# Mutating a minibinder against a Bacillales thioredoxin

The binder covers a patch of Bacillales thioredoxin that runs from the tryptophan, cysteine and prolines of the active site, across two neighbouring loops, to the last strand and helix. Much of this surface is nonpolar, with exposed backbone and some polar side chains. The binder is an 83-residue minibinder. All structures and binding effects described here are computed, and none is measured.

Target sequence: MSILHADRQDIIKEIQMSNLVLIDCWAPWCPPCRMIGAVLEEVHQEFGLKIVKVNADENEDFISLFQVLGLPTLLLFQDGELVKRITGFQPKALLIESLKEWIN

Starting binder: MLRVDVTVTLRDGYYFFDVFFVRRGRYAYATFRVRASPDDTEEMVRRKARRLARDAVRDALVARGLSPNLIPDSDMDIVVRFQ

Backbone model:
Amino acid sequence: MSILHADRQDIIKEIQMSNLVLIDCWAPWCPPCRMIGAVLEEVHQEFGLKIVKVNADENEDFISLFQVLGLPTLLLFQDGELVKRITGFQPKALLIESLKEWIN
Amino acid sequence: MLRVDVTVTLRDGYYFFDVFFVRRGRYAYATFRVRASPDDTEEMVRRKARRLARDAVRDALVARGLSPNLIPDSDMDIVVRFQ
């Protein structure tokens, strides 16, 4: 299952319809965003975590709604509720540790 | 004392602040984009860079379930470099 790239309406739908989803806010001008993309692919494959990639330049309303300033920003939603926010690149081991409460 | 590095690049009418730090398994590398103004002085941009660096550190602490005040401003050595 591939990581989704979605418009704002599709983003909200995925948040509301998923038991657990990680939103990856990124932009083309953001070098660490490429680095975390590779980590997220590994996490998706290893844990089955649903990931939706959100281009900040194309989704300004969503970015503003969740007050995303620095990139990358990861927003973890459980049953429609934001439960974790991580700003900045994290190596795989540290990211897994930060998410372990939800991705056992 | 936590060293935080900020690289500032001016391109296409924006300042890009690349913030980086590593301490005892805590890691952040994030990019912030801020629209540049003709009225910006170097000192004003350095102040923005330092504020963003402090915010990035606090975000990283909160992401680990720690107090955002665990590392006070006086314990941060923020180094700003323009490219």
């Amino acid at each position: 299952m591939s990581i989704l790239h979605a418009d704002r309406q599709d983003i909200i739908k995925e948040i509301q319809m998923s038991n657990l989803v990680l939103i990856d806010c990124w932009a083309p001008w953001c070098p660490p965003c490429r680095m975390i993309g590779a980590v997220l692919e590994e996490v998706h494959q290893e844990f089955g975590l649903k990931i939706v990639k959100v281009n900040a330049d194309e989704n300004e309303d969503f970015i503003s709604l969740f007050q995303v300033l620095g990139l990358p920003t990861l927003l973890l939603f459980q049953d429609g509720e934001l439960v974790k926010r991580i700003t900045g690149f994290q190596p795989k081991a540290l990211l897994i540790e930060s998410l372990k409460e939800w991705i056992n | 004392m936590l060293r935080v590095d900020v690289t500032v690049t001016l391109r296409d009418g924006y300042y890009f602040f690349d913030v980086f730090f590593v301490r005892r398994g805590r890691y952040a590398y994030a990019t912030f984009r801020v629209r540049a103004s003709p009225d910006d002085t170097e000192e004003m941009v350095r102040r923005k860079a330092r504020r963003l660096a402090r915010d990035a550190v606090r975000d990283a602490l909160v992401a680990r379930g720690l107090s955002p005040n665990l590392i006070p401003d006086s314990d941060m050595d923020i180094v700003v470099r323009f490219q």

The binder's third strand lies along the patch, with backbone hydrogen bonds from its Tyr29 to target Phe89 and from its Thr31 to target Leu71. Its first helix sits beside target Ile86 and Thr87. Every mutation is in the binder, and each round is built on and compared with the running best, initially the starting design.

## Round 1: Arg33→Leu/Val62→Ile

Arg33, on the third strand, rests against target Trp29 and forms a salt bridge with target Asp57, while Val62, on the first helix, grazes target Lys84. The pair is predicted to be very harmful, and no reliable bound arrangement emerges. The lost salt bridge is a plausible cause, though this round cannot separate the two mutations.

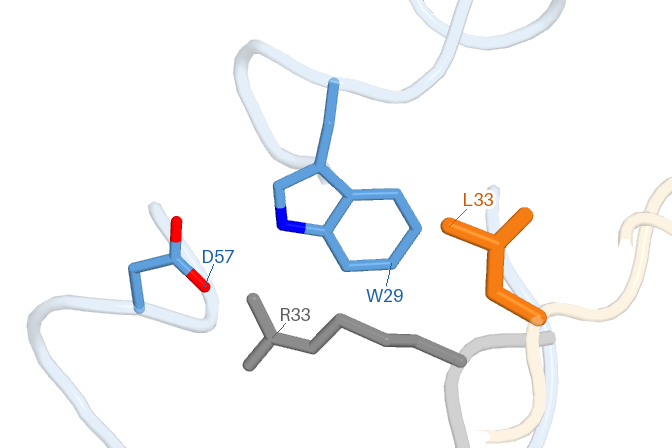
Arg33→Leu beside target Trp29 and Asp57, with the old side chain gray, the new one orange and target residues blue. Throughout, dashed lines are the polar contacts of just the one model drawn; the discussion ignores those that don't recur across predictions.

## Round 2: Arg33→Trp

The arginine that meets target Trp29 and Asp57 now changes alone, to a large aromatic residue. The prediction is again severe harm, with the binder's placement left uncertain. Tryptophan offers a broad packing surface, but presumably cannot replace a positive charge next to the aspartate.

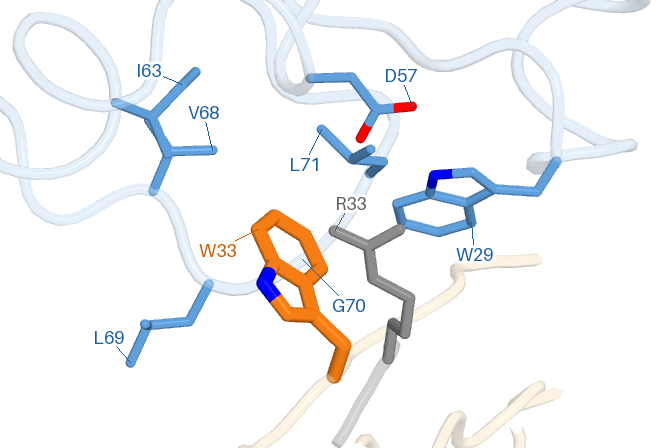
Arg33→Trp among target residues including Trp29, Asp57, Leu69 and Leu71.

## Round 3: Asp55→Arg

Asp55, on the first helix, has no steady contact with the target. Arginine here is predicted to be helpful, and the variant becomes the running best. The new side chain brushes target Gln67 and Leu69, while binder Arg64 loses its hydrogen bonds to target Gln90 and Ser98. These contacts hardly explain the gain. Removing aspartate, a poor helix former, may be what counts.

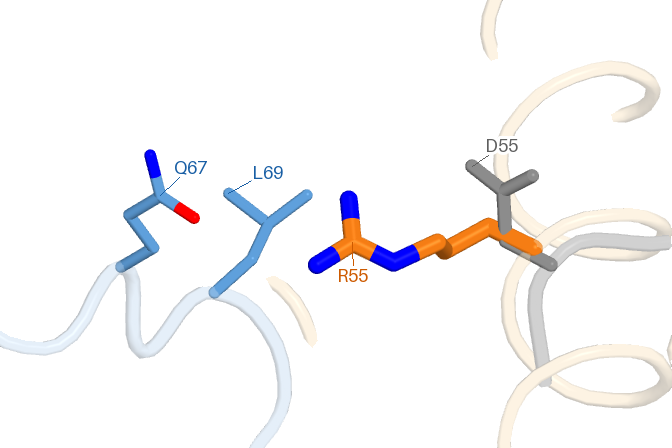
Asp55→Arg near target Gln67 and Leu69.

## Round 4: Phe32→Met

Phe32, on the third strand, lies over target Leu69 and Gly70. Methionine is predicted to be harmful and is not kept. It still reaches Gly70 but loses Leu69. Glycine leaves the target's backbone exposed, and a flat ring probably covers that stretch better than a thin, flexible chain.

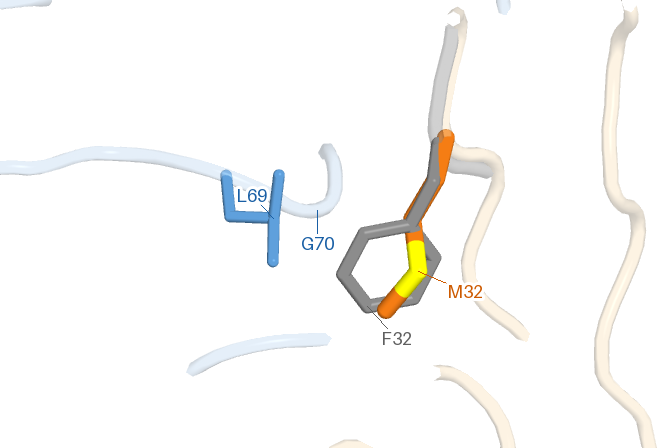
Phe32→Met with target Leu69 and Gly70.

## Round 5: Arg33→Glu

This mutation reverses the charge of the side chain that leans on target Trp29 and pairs with target Asp57. The computed effect is very harmful. No dependable complex is available to inspect, but an acid facing Asp57 would be expected to turn attraction into repulsion.

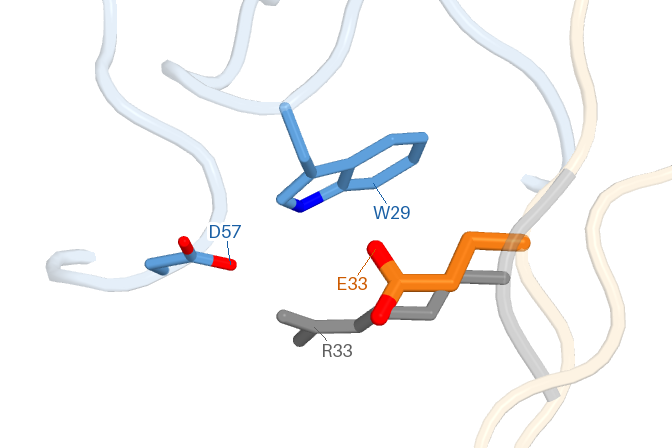
Arg33→Glu next to target Trp29 and Asp57.

## Round 6: Phe32→Asp

A short acid replaces the ring covering target Leu69 and Gly70. It is predicted to do great harm. Asp32 touches only Gly70, and the binder's helix contacts shift: Leu52 meets target Leu69, Ala63 leaves target Ile86, and Arg55 hydrogen-bonds to the backbone of target Gln67 while nearing the like charge of target Arg85. The likely cost is lost packing, compounded by a charge against a nonpolar surface.

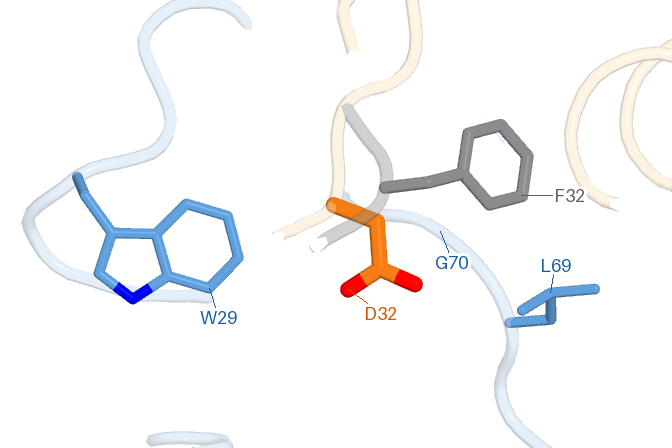
Phe32→Asp with target Trp29, Leu69 and Gly70.

## Round 7: Arg33→Lys

Lysine takes the place of the arginine at target Trp29 and Asp57. The exchange is predicted to be harmless, with no clear gain, so the running best keeps arginine. Lys33 preserves both the packing and the salt bridge. This suggests that the site needs a long chain with a positive tip, which either residue supplies.

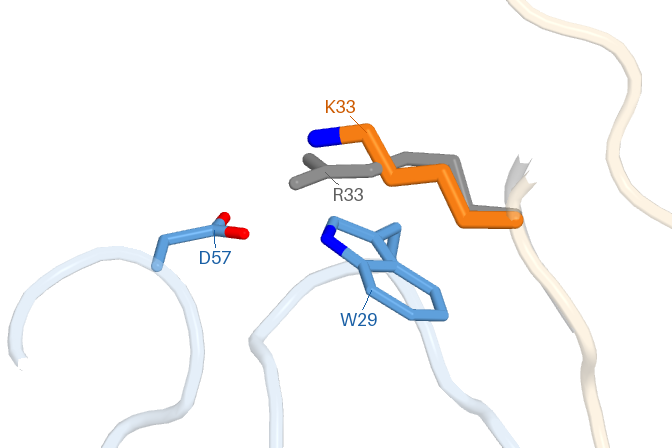
Arg33→Lys beside target Trp29 and Asp57.

## Round 8: Tyr27→Pro

Tyr27, early in the third strand, sits against target Phe89 and Pro91. Proline is predicted to be very helpful and joins Arg55 in the running best. Pro27 contacts target Pro91, binder Tyr29 gains target Pro31, and binder Ala63 loses a backbone hydrogen bond with target Lys84. Proline often disrupts a strand, but near the strand's beginning its rigid ring may hold the backbone in a shape that suits the target. The contacts alone do not account for so large a gain.

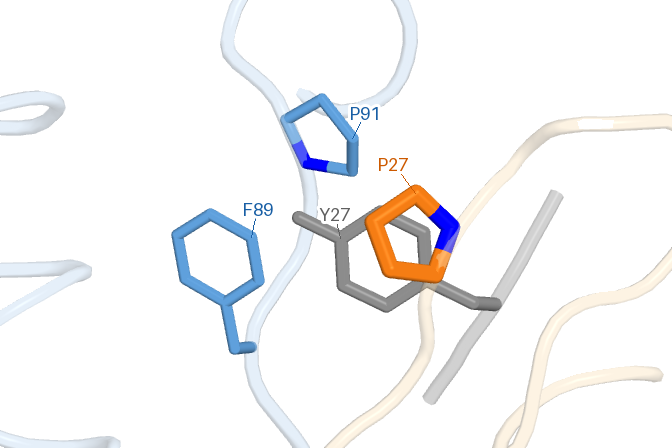
Tyr27→Pro with target Phe89 and Pro91.

## Round 9: Arg26→Asn/Phe32→Tyr

Both positions are on the third strand, Arg26 against target Leu94 and Phe32 over target Leu69 and Gly70. Together the mutations are predicted to be helpful, and both are carried forward. Asn26 and Tyr32 keep the same partners, and binder Arg55 now settles against target Leu69. Tyrosine retains the aromatic ring, while asparagine removes a charge beside a leucine. Either mutation, or both, could be responsible.

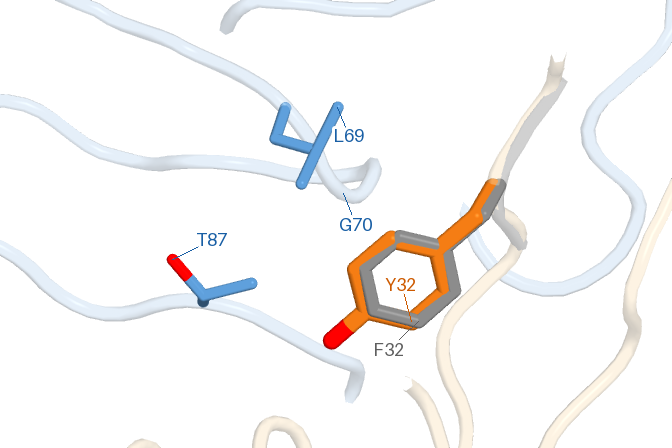
Phe32→Tyr with target Leu69, Gly70 and Thr87.

## Round 10: Arg55→Gln

Arg55, reaching from the helix to target Leu69, becomes a neutral amide. The prediction shows little change, and arginine stays. Gln55 makes no lasting target contact, so the contact with Leu69 appears dispensable at this position. That fits the idea that the gain in round 3 comes mainly from removing aspartate.

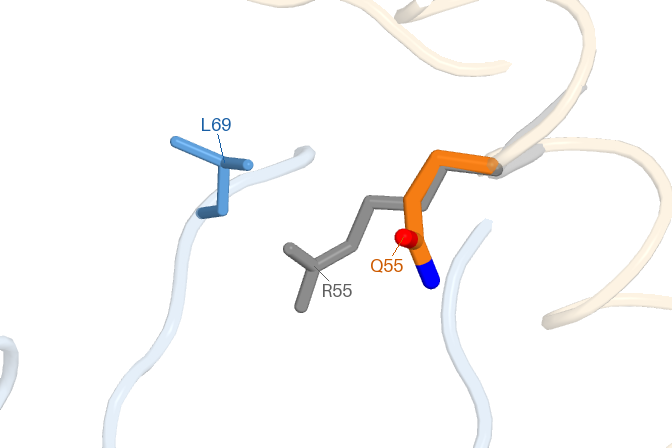
Arg55→Gln near target Leu69.

## Round 11: Tyr29→Asn

Binder Tyr29 spreads its ring across target Pro31, Pro32 and Met35 while its backbone pairs with target Phe89. Shortening it to asparagine is predicted to be harmful. The backbone bond and the contact with Pro32 survive, but Pro31 and Met35 are lost, and binder Thr31 no longer touches target Pro32. A small polar group seems unable to cover this nonpolar patch.

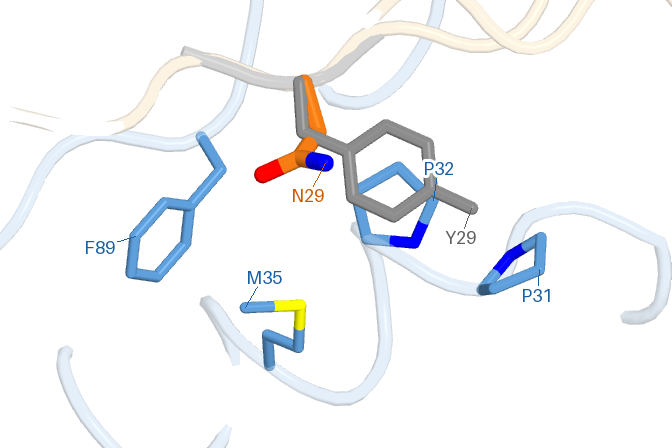
Tyr29→Asn with target Pro31, Pro32, Met35 and Phe89.

## Round 12: Arg33→Glu

The charge reversal at target Trp29 and Asp57 recurs, now in a binder carrying Asn26, Pro27 and Tyr32. Once more it is predicted to be very harmful. This time the contacts can be read: Glu33 still lies against Trp29 but brings its negative charge close to Asp57, and binder Thr31 loses target Cys30. Since the tryptophan contact persists, charge is the likelier explanation.

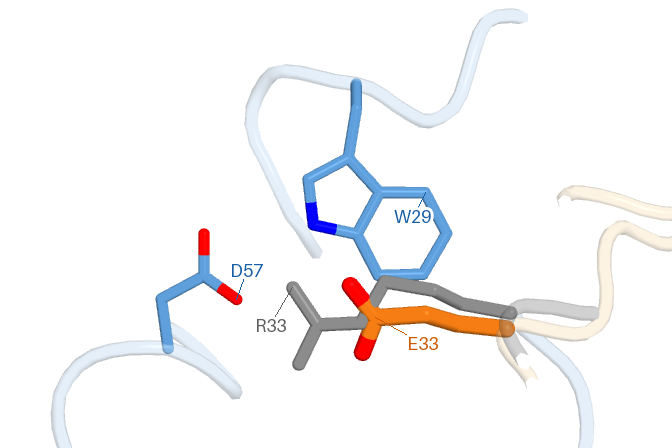
Arg33→Glu with target Trp29 and Asp57.

## Round 13: Ala28→Gly

Ala28, on the third strand, only skims target Phe89. Removing its methyl group is harmless in the prediction, and the running best is unchanged. Gly28 makes the same faint contact, suggesting that the methyl adds little to the interface.

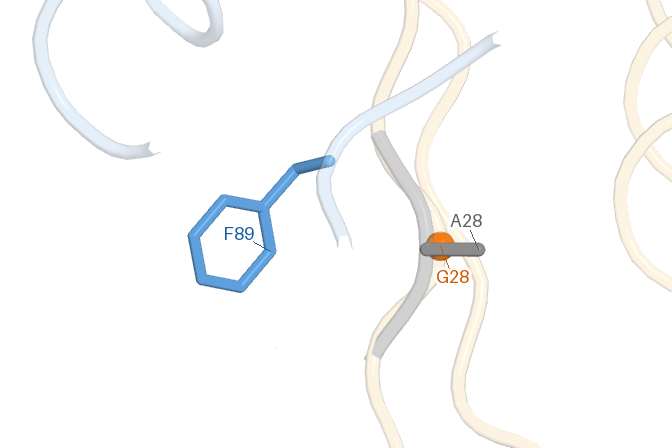
Ala28→Gly near target Phe89.

## Round 14: Arg11→Met

Arg11, on the first strand, has a glancing contact with target Trp29. Methionine makes no real difference to the predicted binding and is not adopted. Met11 has no consistent partner on the target, so this position seems peripheral.

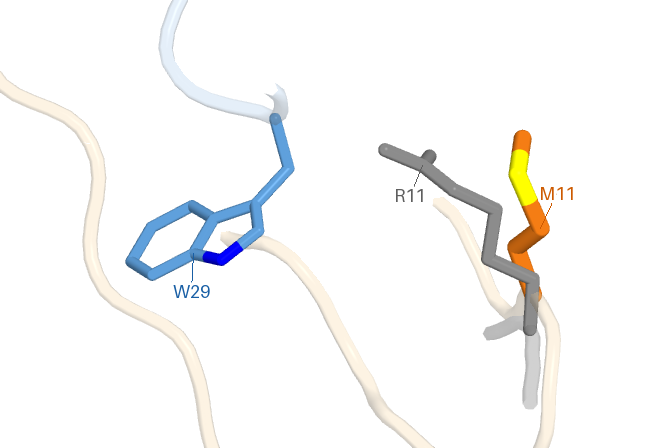
Arg11→Met near target Trp29.

## Round 15: Tyr32→Arg/Asp59→Ser

Tyr32 covers target Leu69 and Gly70, and Asp59, on the helix, rests on target Thr87. The combination is predicted to be very harmful. Arg32 keeps only Leu69, Ser59 has no stable contact, and binder Arg55 comes away from target Leu69. Losing the ring would fit rounds 4 and 6, but the lost Thr87 contact may share the blame.

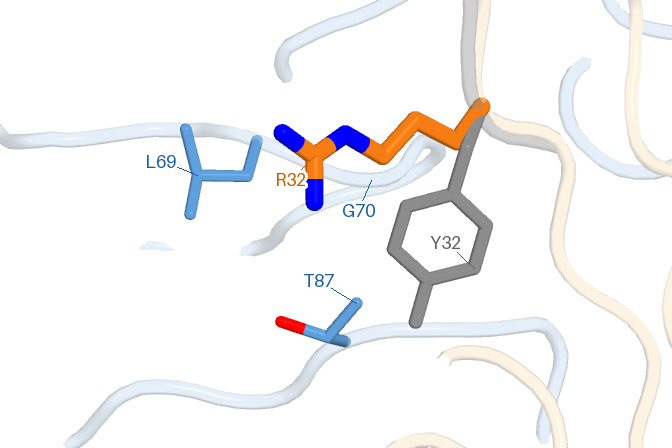
Tyr32→Arg with target Leu69, Gly70 and Thr87.

## Round 16: Ala28→Arg

The alanine at the edge of target Phe89 becomes long and charged. The predicted effect is neutral, and alanine remains. Arg28 hydrogen-bonds to the backbone of target Thr87 and Phe89, and both bonds to and lies along target Gln90. Binder Asn26 gains target Pro91, while binder Ala63 loses a backbone hydrogen bond with target Ser98. The new bonds may only repay the cost of ordering a flexible side chain and stripping away its water.

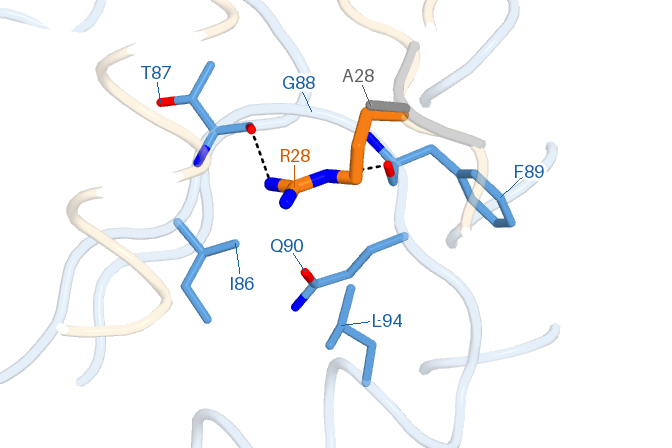
Ala28→Arg among target residues including Thr87, Phe89 and Gln90.

## Round 17: Thr31→Arg

Binder Thr31 touches target Trp29, Cys30 and Pro32, and its backbone pairs with target Leu71. Arginine is predicted to be harmless, though it does not displace the running best. Arg31 keeps the pairing, trades target Cys30 for Pro31 and adds a hydrogen bond to the backbone of target Trp29. The preserved backbone pairing may matter more here than the side chain's identity.

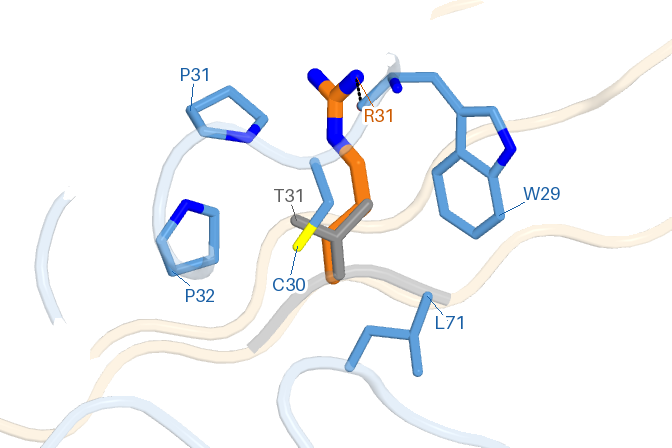
Thr31→Arg with target Trp29, Cys30, Pro31, Pro32 and Leu71.

## Round 18: Leu66→Glu

Leu66 sits in a binder loop without a regular target partner. Glutamate leaves the prediction about where it is and is not retained. It too makes no steady contact, and its charge can probably remain in water.

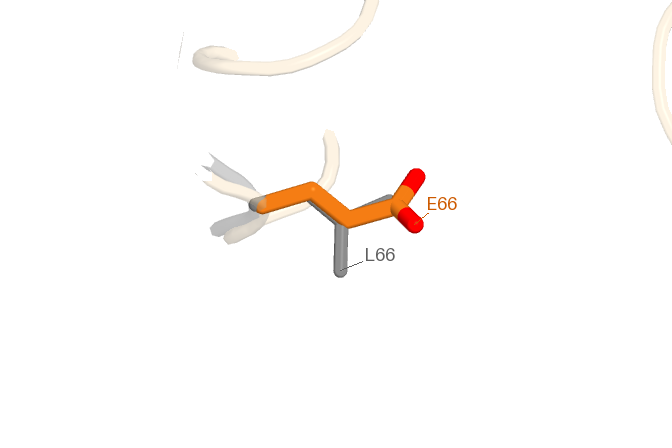
Leu66→Glu, with no target residue close enough to be drawn.

## Round 19: Tyr32→Lys/Arg33→Lys

Lysines replace both the ring over target Leu69 and Gly70 and the arginine at target Trp29 and Asp57. Great harm is predicted, and the binder cannot be placed with confidence. Because Arg33→Lys alone is tolerated in round 7, Tyr32→Lys is the likelier cause, although that comparison involves an earlier running best.

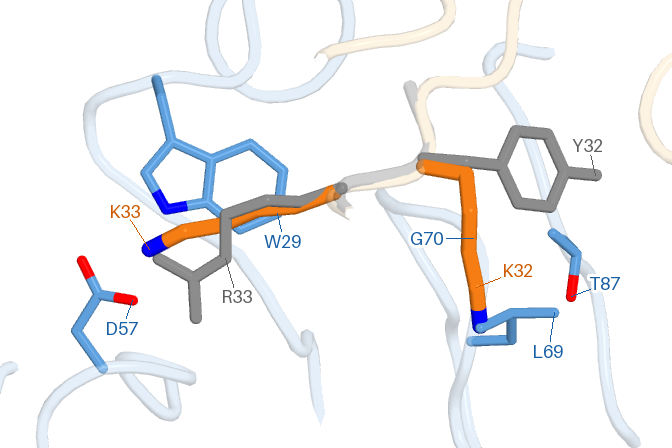
Tyr32→Lys/Arg33→Lys laid onto the earlier design's pose, with target Trp29, Asp57, Leu69, Gly70 and Thr87.

## The design with Arg26→Asn/Tyr27→Pro/Phe32→Tyr/Asp55→Arg

The best design overall is the one from round 9. Its interface is modelled with confidence, and its predicted binding is far better than that of the start.

Final binder: MLRVDVTVTLRDGYYFFDVFFVRRGNPAYATYRVRASPDDTEEMVRRKARRLARRAVRDALVARGLSPNLIPDSDMDIVVRFQ

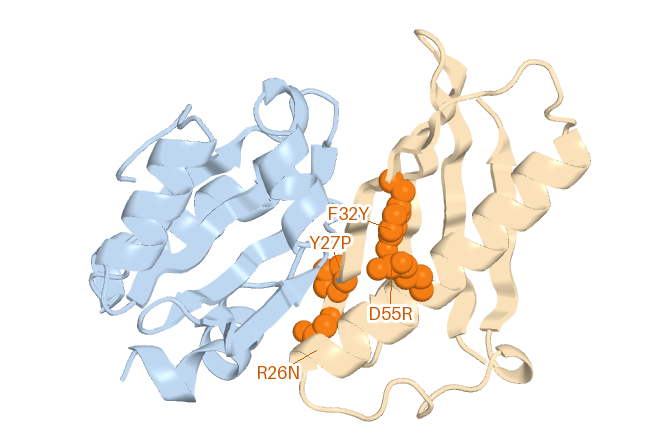
The whole final complex, with the target pale blue, the binder pale orange and the side chains that differ from the start as orange spheres.

## What this target wants from a binder

The predictions favor a strand that pairs with the backbone of target Leu71 and Phe89 and presents the following side chains. Binder position 33 needs a long, positive residue, arginine or lysine, to lie against target Trp29 and reach Asp57. Binder position 32 does best with an aromatic ring over target Leu69 and Gly70. At binder position 29, tyrosine is preferred to a small amide for covering target Pro31, Pro32 and Met35.

Proline is strongly favored over tyrosine at binder position 27, beside target Pro91. Binder Asn26 and Tyr32 are supported as a pair. At binder position 55, arginine is preferred to aspartate, and glutamine does about as well as arginine. Binder positions 11, 28, 31 and 66 tolerate the mutations tried, and extra hydrogen bonds from 28 or 31 bring no predicted gain.

The changes to avoid, by these predictions, are losing or reversing the charge at binder position 33, replacing the ring at 32 with a flexible or charged chain, and giving up the ring at 29 for a small polar group.